The target is a histidine kinase from Gluconacetobacter, possibly a single domain of it.

Target sequence: MTDKTESNDAESSAGAHRTRRVLHDVRGLLSPAVLMADKLTTHPDPQVRDAAECILNAVEQAVGRLKDLVPQPEPG

Starting nanobody, numbered sequentially along the chain: DVQLVESGGGLVHPGGSLRLSCAASGRTFSIAGIGWFRQAPGKDREFVAAIRLVIELPYYADSVQGRFTISRDNDKNSVYLQMNSLKPEDTAVYYCAASLNPARLMRGERYDYWGRGTQVTVSS

Computed backbone of the complex, before any changes:
């Protein structure tokens, strides 16, 4: 299993690690916003509750699209 | 369509520790969150902890905050509940549950799939 494509595999692995680091950083940046939106889902004003759920859905979808860029290893 | 299997329960003395595992299989790609709930004899099931899988953000009931830690193994379809400083009032059957909806993961009615439960007993 050794040929010149091993360096390309190493570069693909390095790119995957960079993408995982960005994903980690984005999750950390968004966590306070998600926590605040979660608290607002019990707010007495229904317009506030609806906005909070919209924010949560949008954040989940955006991070999910970013997560789709990270190759997943086969589980063993 | 999703199967959840809990393990790691047992008997411990007060102050002891246990680590519960929840293994998910089947169509796990759609799961937004994994939660732990518990039910003691004669009581209603209550929320313990949950984790959002996409954001990886944990939530805890006030009664377990600081003593329990929920975590996920990125290389496995498993979620763990590390339970430290166990008290007799932690005695219950612990259930793992999975939700397809990211909102309000602290509410049991939001969970679509449930495991069979694992017994935790904290006794002198």

All structures and outcomes here come from computed models of the complex, not from measurements.

## Round 1: positions 53 and 57

The binder takes phenylalanine in place of Leu53 and tryptophan in place of Leu57, both in CDR2, and ranks worse than the starting design. Leu53 only grazes the target, while Leu57 rests against the target's Val34 and Leu35. The variant cannot be placed reliably, and neither edit can be blamed alone.

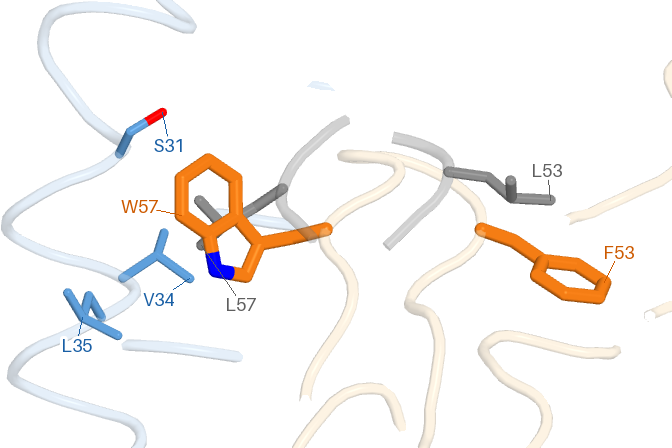
Trp57 and Phe53 near target Ser31, Val34 and Leu35, with old side chains gray, new ones orange and target residues blue. Here and below, any dashes link polar atoms that lie close in one sampled model; some don't hold up in repeat predictions, and the text doesn't count them.

## Round 2: position 55

Valine in place of CDR2's Ile55 is predicted to be harmful. Isoleucine touches the target's Val63, which a shorter side chain may struggle to reach, though the variant's pose is too uncertain to tell.

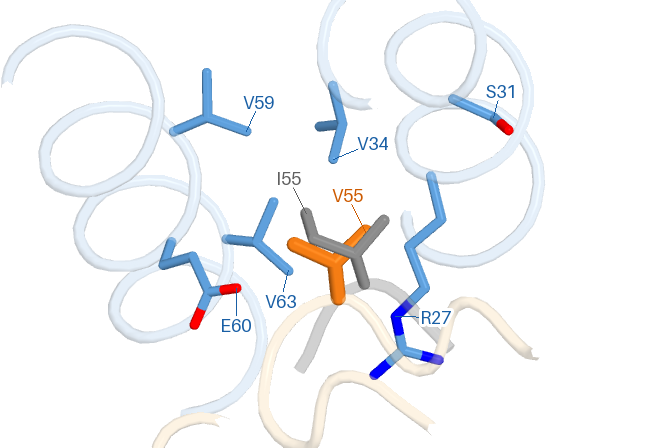
Valine replacing Ile55, with target Arg27, Val34 and Val63.

## Round 3: position 102

With lysine in place of Pro102 in CDR3, the design ranks worse. Proline lies against the target's Glu60. Lysine could in principle pair with that acid, but no dependable complex emerges.

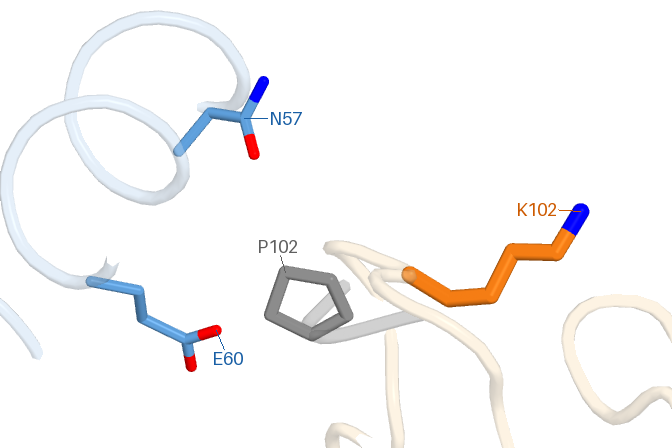
Lysine replacing Pro102, with target Asn57 and Glu60.

## Round 4: position 102

Tyrosine in place of Pro102 ranks worse. Proline's contact with target Glu60 again gives way to an uncertain pose. The two results suggest that the loop needs proline's compactness or rigidity.

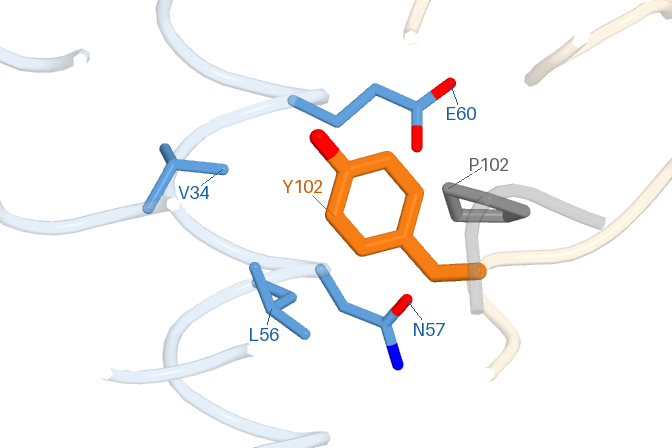
Tyrosine replacing Pro102, with target Leu56, Asn57 and Glu60.

## Round 5: position 52

Isoleucine in place of Arg52 in CDR2 is predicted to be harmful. Arginine leans on the target's Val34 and forms salt bridges with its Asp38 and Glu60. Isoleucine cannot supply those charge pairs, which may be why the binder finds no settled placement.

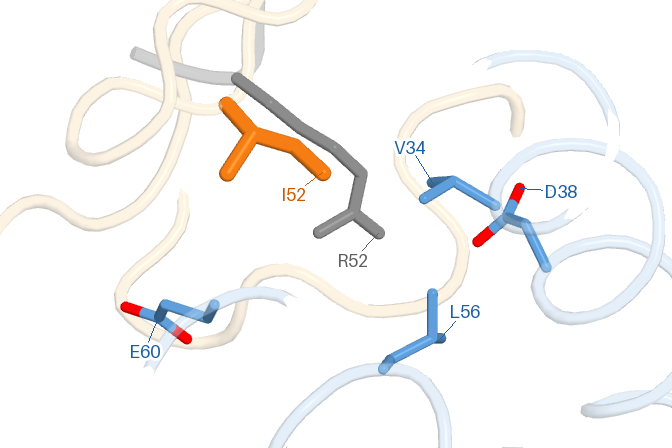
Isoleucine replacing Arg52, with target Val34, Asp38 and Glu60.

## Round 6: position 52

The design with glutamate in place of Arg52 ranks worse. Its pose is unreliable, plausibly because a negative charge now faces the target acids that arginine bridges, Asp38 and Glu60.

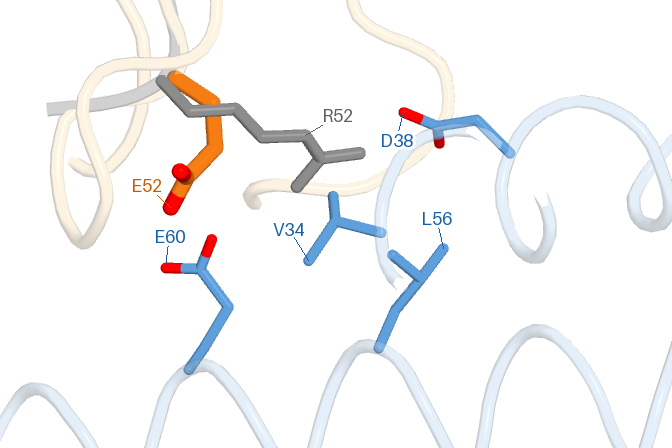
Glutamate replacing Arg52, laid onto the earlier pose, with target Asp38 and Glu60.

## Round 7: position 59

Tryptophan in place of CDR2's Tyr59 is predicted to be harmful. Tyrosine sits against the target's Asp38. The larger ring may fit poorly there, but the model is too uncertain to show it.

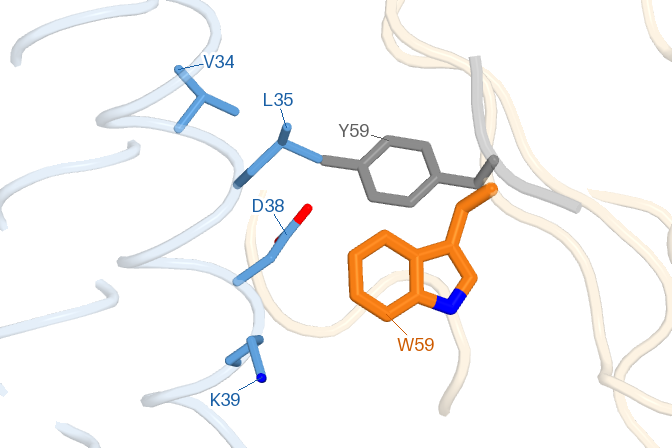
Tryptophan replacing Tyr59, with target Leu35, Asp38 and Lys39.

## Round 8: position 55

Tyrosine in place of Ile55 ranks better and becomes the current lead. Where isoleucine meets only target Val63, tyrosine spreads across Arg27, Ser31, Val34 and Glu60 and hydrogen-bonds to the Arg27 backbone.

The pose shifts. The binder's Arg52 gains a hydrogen bond to target Asn57 but loses its Asp38 salt bridge, and the binder's Glu56 parts from Arg27. Tyrosine's broader reach may outweigh these losses.

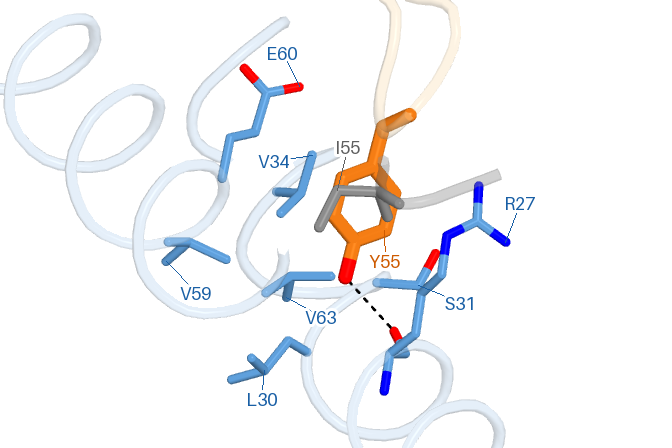
Tyrosine replacing Ile55, with target Arg27, Ser31, Val34 and Glu60.

## Round 9: position 55

Methionine in place of Tyr55 is predicted to be helpful and is carried forward. It gives up tyrosine's hydrogen bond and nestles against the target's Arg27, Leu30 and Val63.

The pose moves again: the binder's Arg52 leaves Asn57 and recovers target Val34 and the Asp38 salt bridge, while its Glu56 touches Arg27 once more. A long, flexible side chain seems to fill this largely nonpolar patch while letting its neighbours keep their partners.

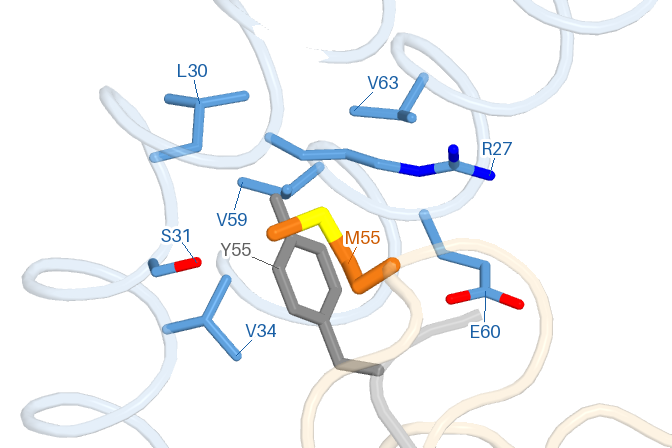
Methionine replacing Tyr55, with target Arg27, Leu30 and Val63.

## Round 10: positions 52 and 104

Isoleucine in place of Arg52, together with isoleucine in place of CDR3's Arg104, ranks far worse than the current lead. The arginines form salt bridges to target Asp38, Glu60 and Glu53, and without them no trustworthy pose appears. The position 52 edit is unfavorable alone in round 5, so it may account for much of this.

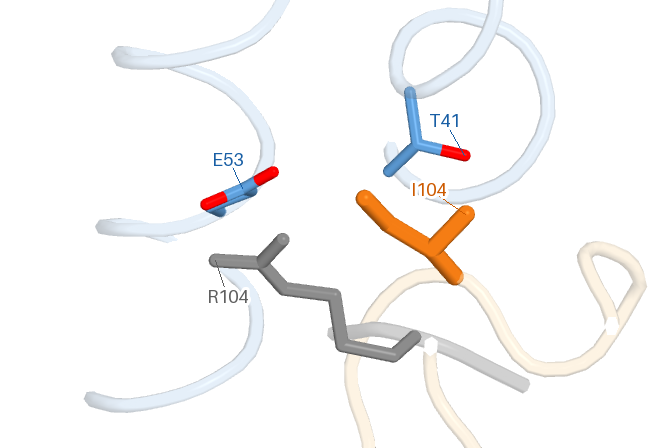
Isoleucine replacing Arg104, laid onto the earlier pose, with target Thr41 and Glu53.

## Round 11: positions 53 and 59

Combining phenylalanine in place of Leu53 with asparagine in place of Tyr59 ranks far better, giving a new current lead. Leu53 brushes the target's Arg27, whereas Phe53 makes no consistent contact. In the current lead going into this round, Tyr59 touches target Leu35 and hydrogen-bonds to Asp38, and the smaller Asn59 does both too.

The binder's Met106 now reaches Asp38, but its Arg52 loses the Glu60 salt bridge and its framework Lys76 approaches the like-charged target Lys67. These contacts do not explain so large a gain, and neither edit can be credited separately.

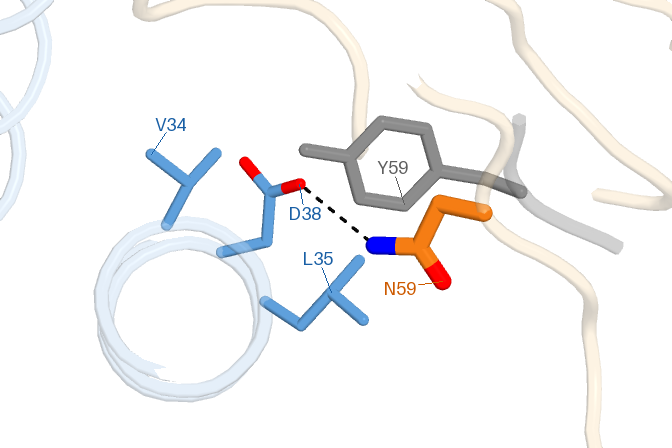
Asparagine replacing Tyr59, with target Val34, Leu35 and Asp38.

## Round 12: position 55

Phenylalanine in place of Met55 ranks worse. The ring keeps methionine's contacts with target Arg27, Leu30 and Val63 and adds Val34 and Val59, so touching more residues is not enough. Since methionine also outranks tyrosine, its flexibility may suit the site better than a rigid ring.

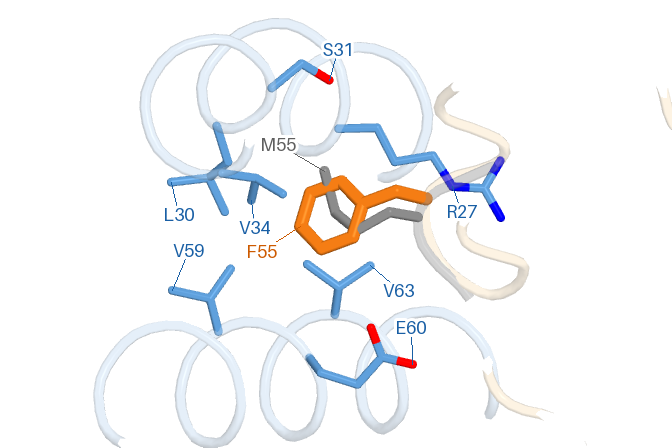
Phenylalanine replacing Met55, with target Leu30, Val34, Val59 and Val63.

## Round 13: position 52

Serine in place of Arg52 is predicted to be very harmful. The short side chain loses target Val34 and the Asp38 salt bridge, and holds no lasting contact of its own. A new hydrogen bond from the binder's Arg104 to target Asn57 apparently cannot compensate.

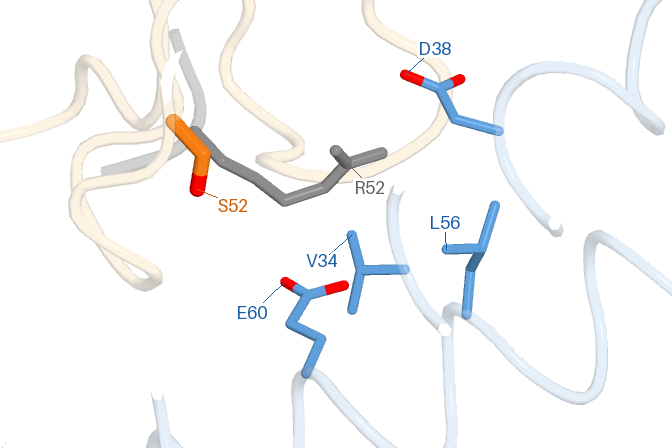
Serine replacing Arg52, with target Val34, Asp38 and Glu60.

## Round 14: position 110

Threonine in place of Arg110 in CDR3 is predicted to be harmless, and the current lead stays. Arginine's salt bridge to target Glu53 disappears, with no stable contact from threonine. The binder's Arg104 also pairs with Glu53 and now lies against it, probably covering the loss.

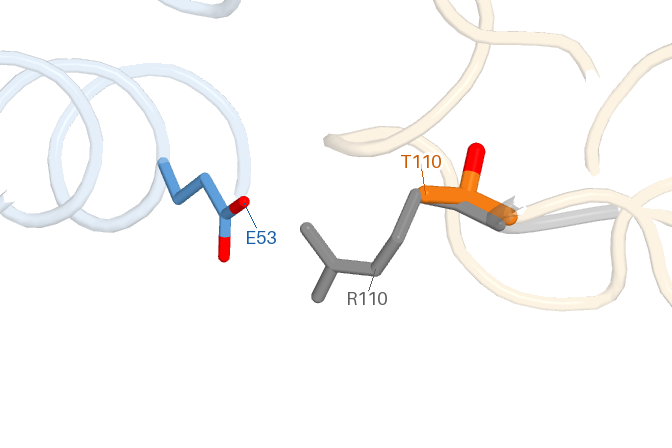
Threonine replacing Arg110, with target Glu53.

## Round 15: position 104

With asparagine in place of Arg104, the design ranks about the same and is not carried forward. This salt bridge to target Glu53 goes, but the binder retains Arg110, and its Arg107 moves against Glu53 and hydrogen-bonds to the target's Thr41 backbone. The CDR3 arginines appear able to substitute for one another.

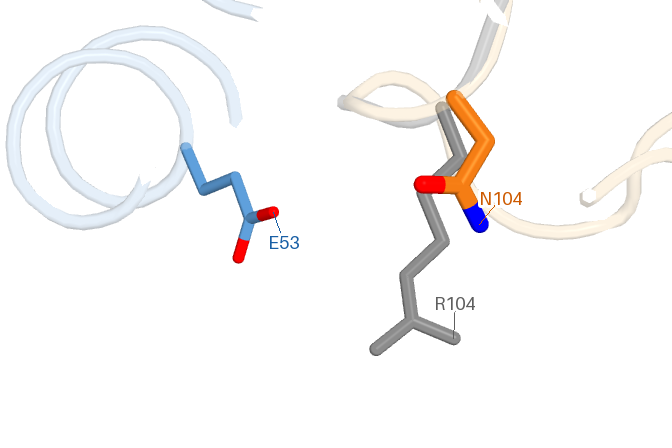
Asparagine replacing Arg104, with target Glu53.

## Round 16: positions 57 and 59

Serine in place of Leu57 plus histidine in place of Asn59 ranks far worse. Leucine covers the target's Ser31, Val34 and Leu35, while serine just skims Val34, and the binder's Arg52 also slips off Val34. Histidine preserves the Leu35 contact and Asp38 hydrogen bond. Lost nonpolar contact is therefore a likely cause, though the edits are not tested separately.

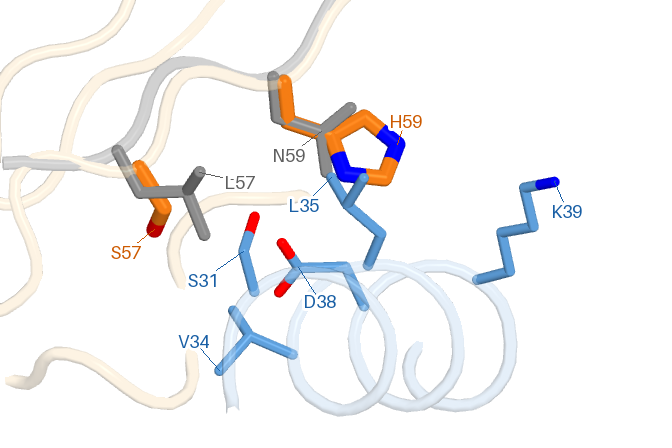
His59 and Ser57 replacing Asn59 and Leu57, with target Val34, Leu35 and Asp38.

## Round 17: position 52

Tyrosine in place of Arg52 is predicted to be strongly harmful. It touches the target's Val34, Asp38 and Leu56, but offers Asp38 a neutral hydrogen bond instead of a salt bridge. Every replacement tried here lacks arginine's positive charge, which suggests that the charge matters.

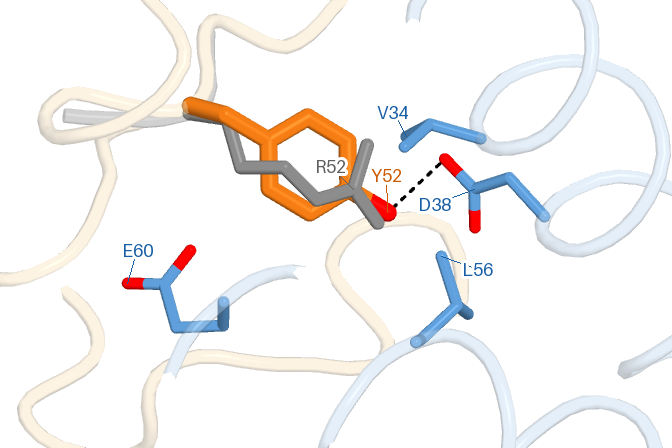
Tyrosine replacing Arg52, with target Val34, Asp38 and Leu56.

## Round 18: position 59

The variant with isoleucine in place of Asn59 ranks far worse. Isoleucine abuts target Asp38 without hydrogen-bonding to it and loses Leu35, while the binder's Arg110 drops its salt bridge to target Glu53. A nonpolar group beside a carboxylate is probably a poor exchange for asparagine's amide.

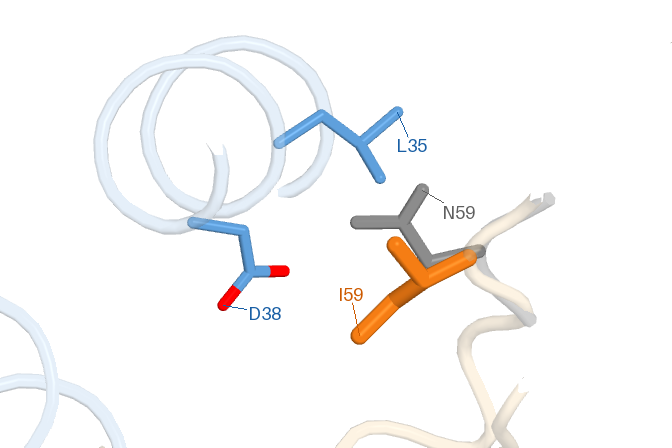
Isoleucine replacing Asn59, with target Leu35 and Asp38.

## Round 19: position 57

Tyrosine in place of Leu57 ranks far worse. It retains target Ser31 and Leu35 but loses Val34, and the binder's Arg107 and Arg110 lose hold of target Thr42 and Glu53, respectively. With serine and tryptophan also appearing only in lower-ranked designs, leucine's size and shape may fit this surface best.

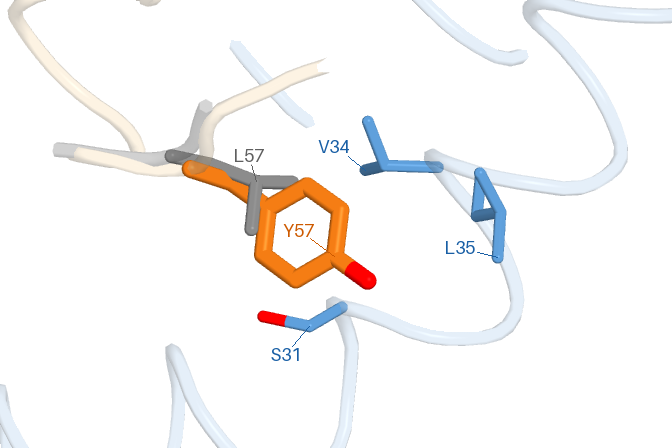
Tyrosine replacing Leu57, with target Ser31, Val34 and Leu35.

## The resulting design

The best design overall is that of round 11, carrying Phe53, Met55 and Asn59. It ranks far better than the start, and its interface is predicted with confidence.

Final sequence: DVQLVESGGGLVHPGGSLRLSCAASGRTFSIAGIGWFRQAPGKDREFVAAIRFVMELPNYADSVQGRFTISRDNDKNSVYLQMNSLKPEDTAVYYCAASLNPARLMRGERYDYWGRGTQVTVSS

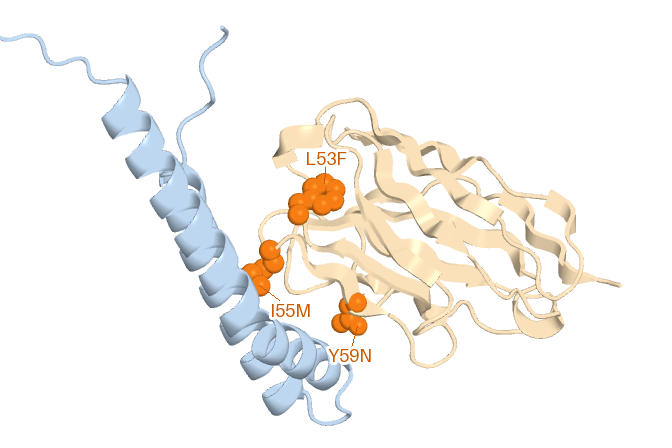
The final complex, with the target pale blue, the binder pale orange and side chains that differ from the start as orange spheres.

## What this target wants

The predictions favor a binder whose CDR2 carries the interface along the target's helical surface. They favor arginine at 52 to pair with target Asp38, flexible methionine at 55 against Arg27, Leu30 and Val63, and leucine at 57 over Val34 and Leu35. At 59 they favor a small hydrogen-bond donor for Asp38, although asparagine's gain is seen only alongside Phe53. The binder's Val54 and Glu56 also engage target Arg27 but are untested.

In CDR3, the models favor keeping Pro102 against target Glu60. The binder's Arg104 and Arg110 share target Glu53, and either seems dispensable alone.

The edits to avoid, on these predictions, are removing the positive charge at 52, putting valine or a ring in place of Met55, replacing Leu57 with tyrosine, putting isoleucine or tryptophan at 59, and introducing large side chains at 102.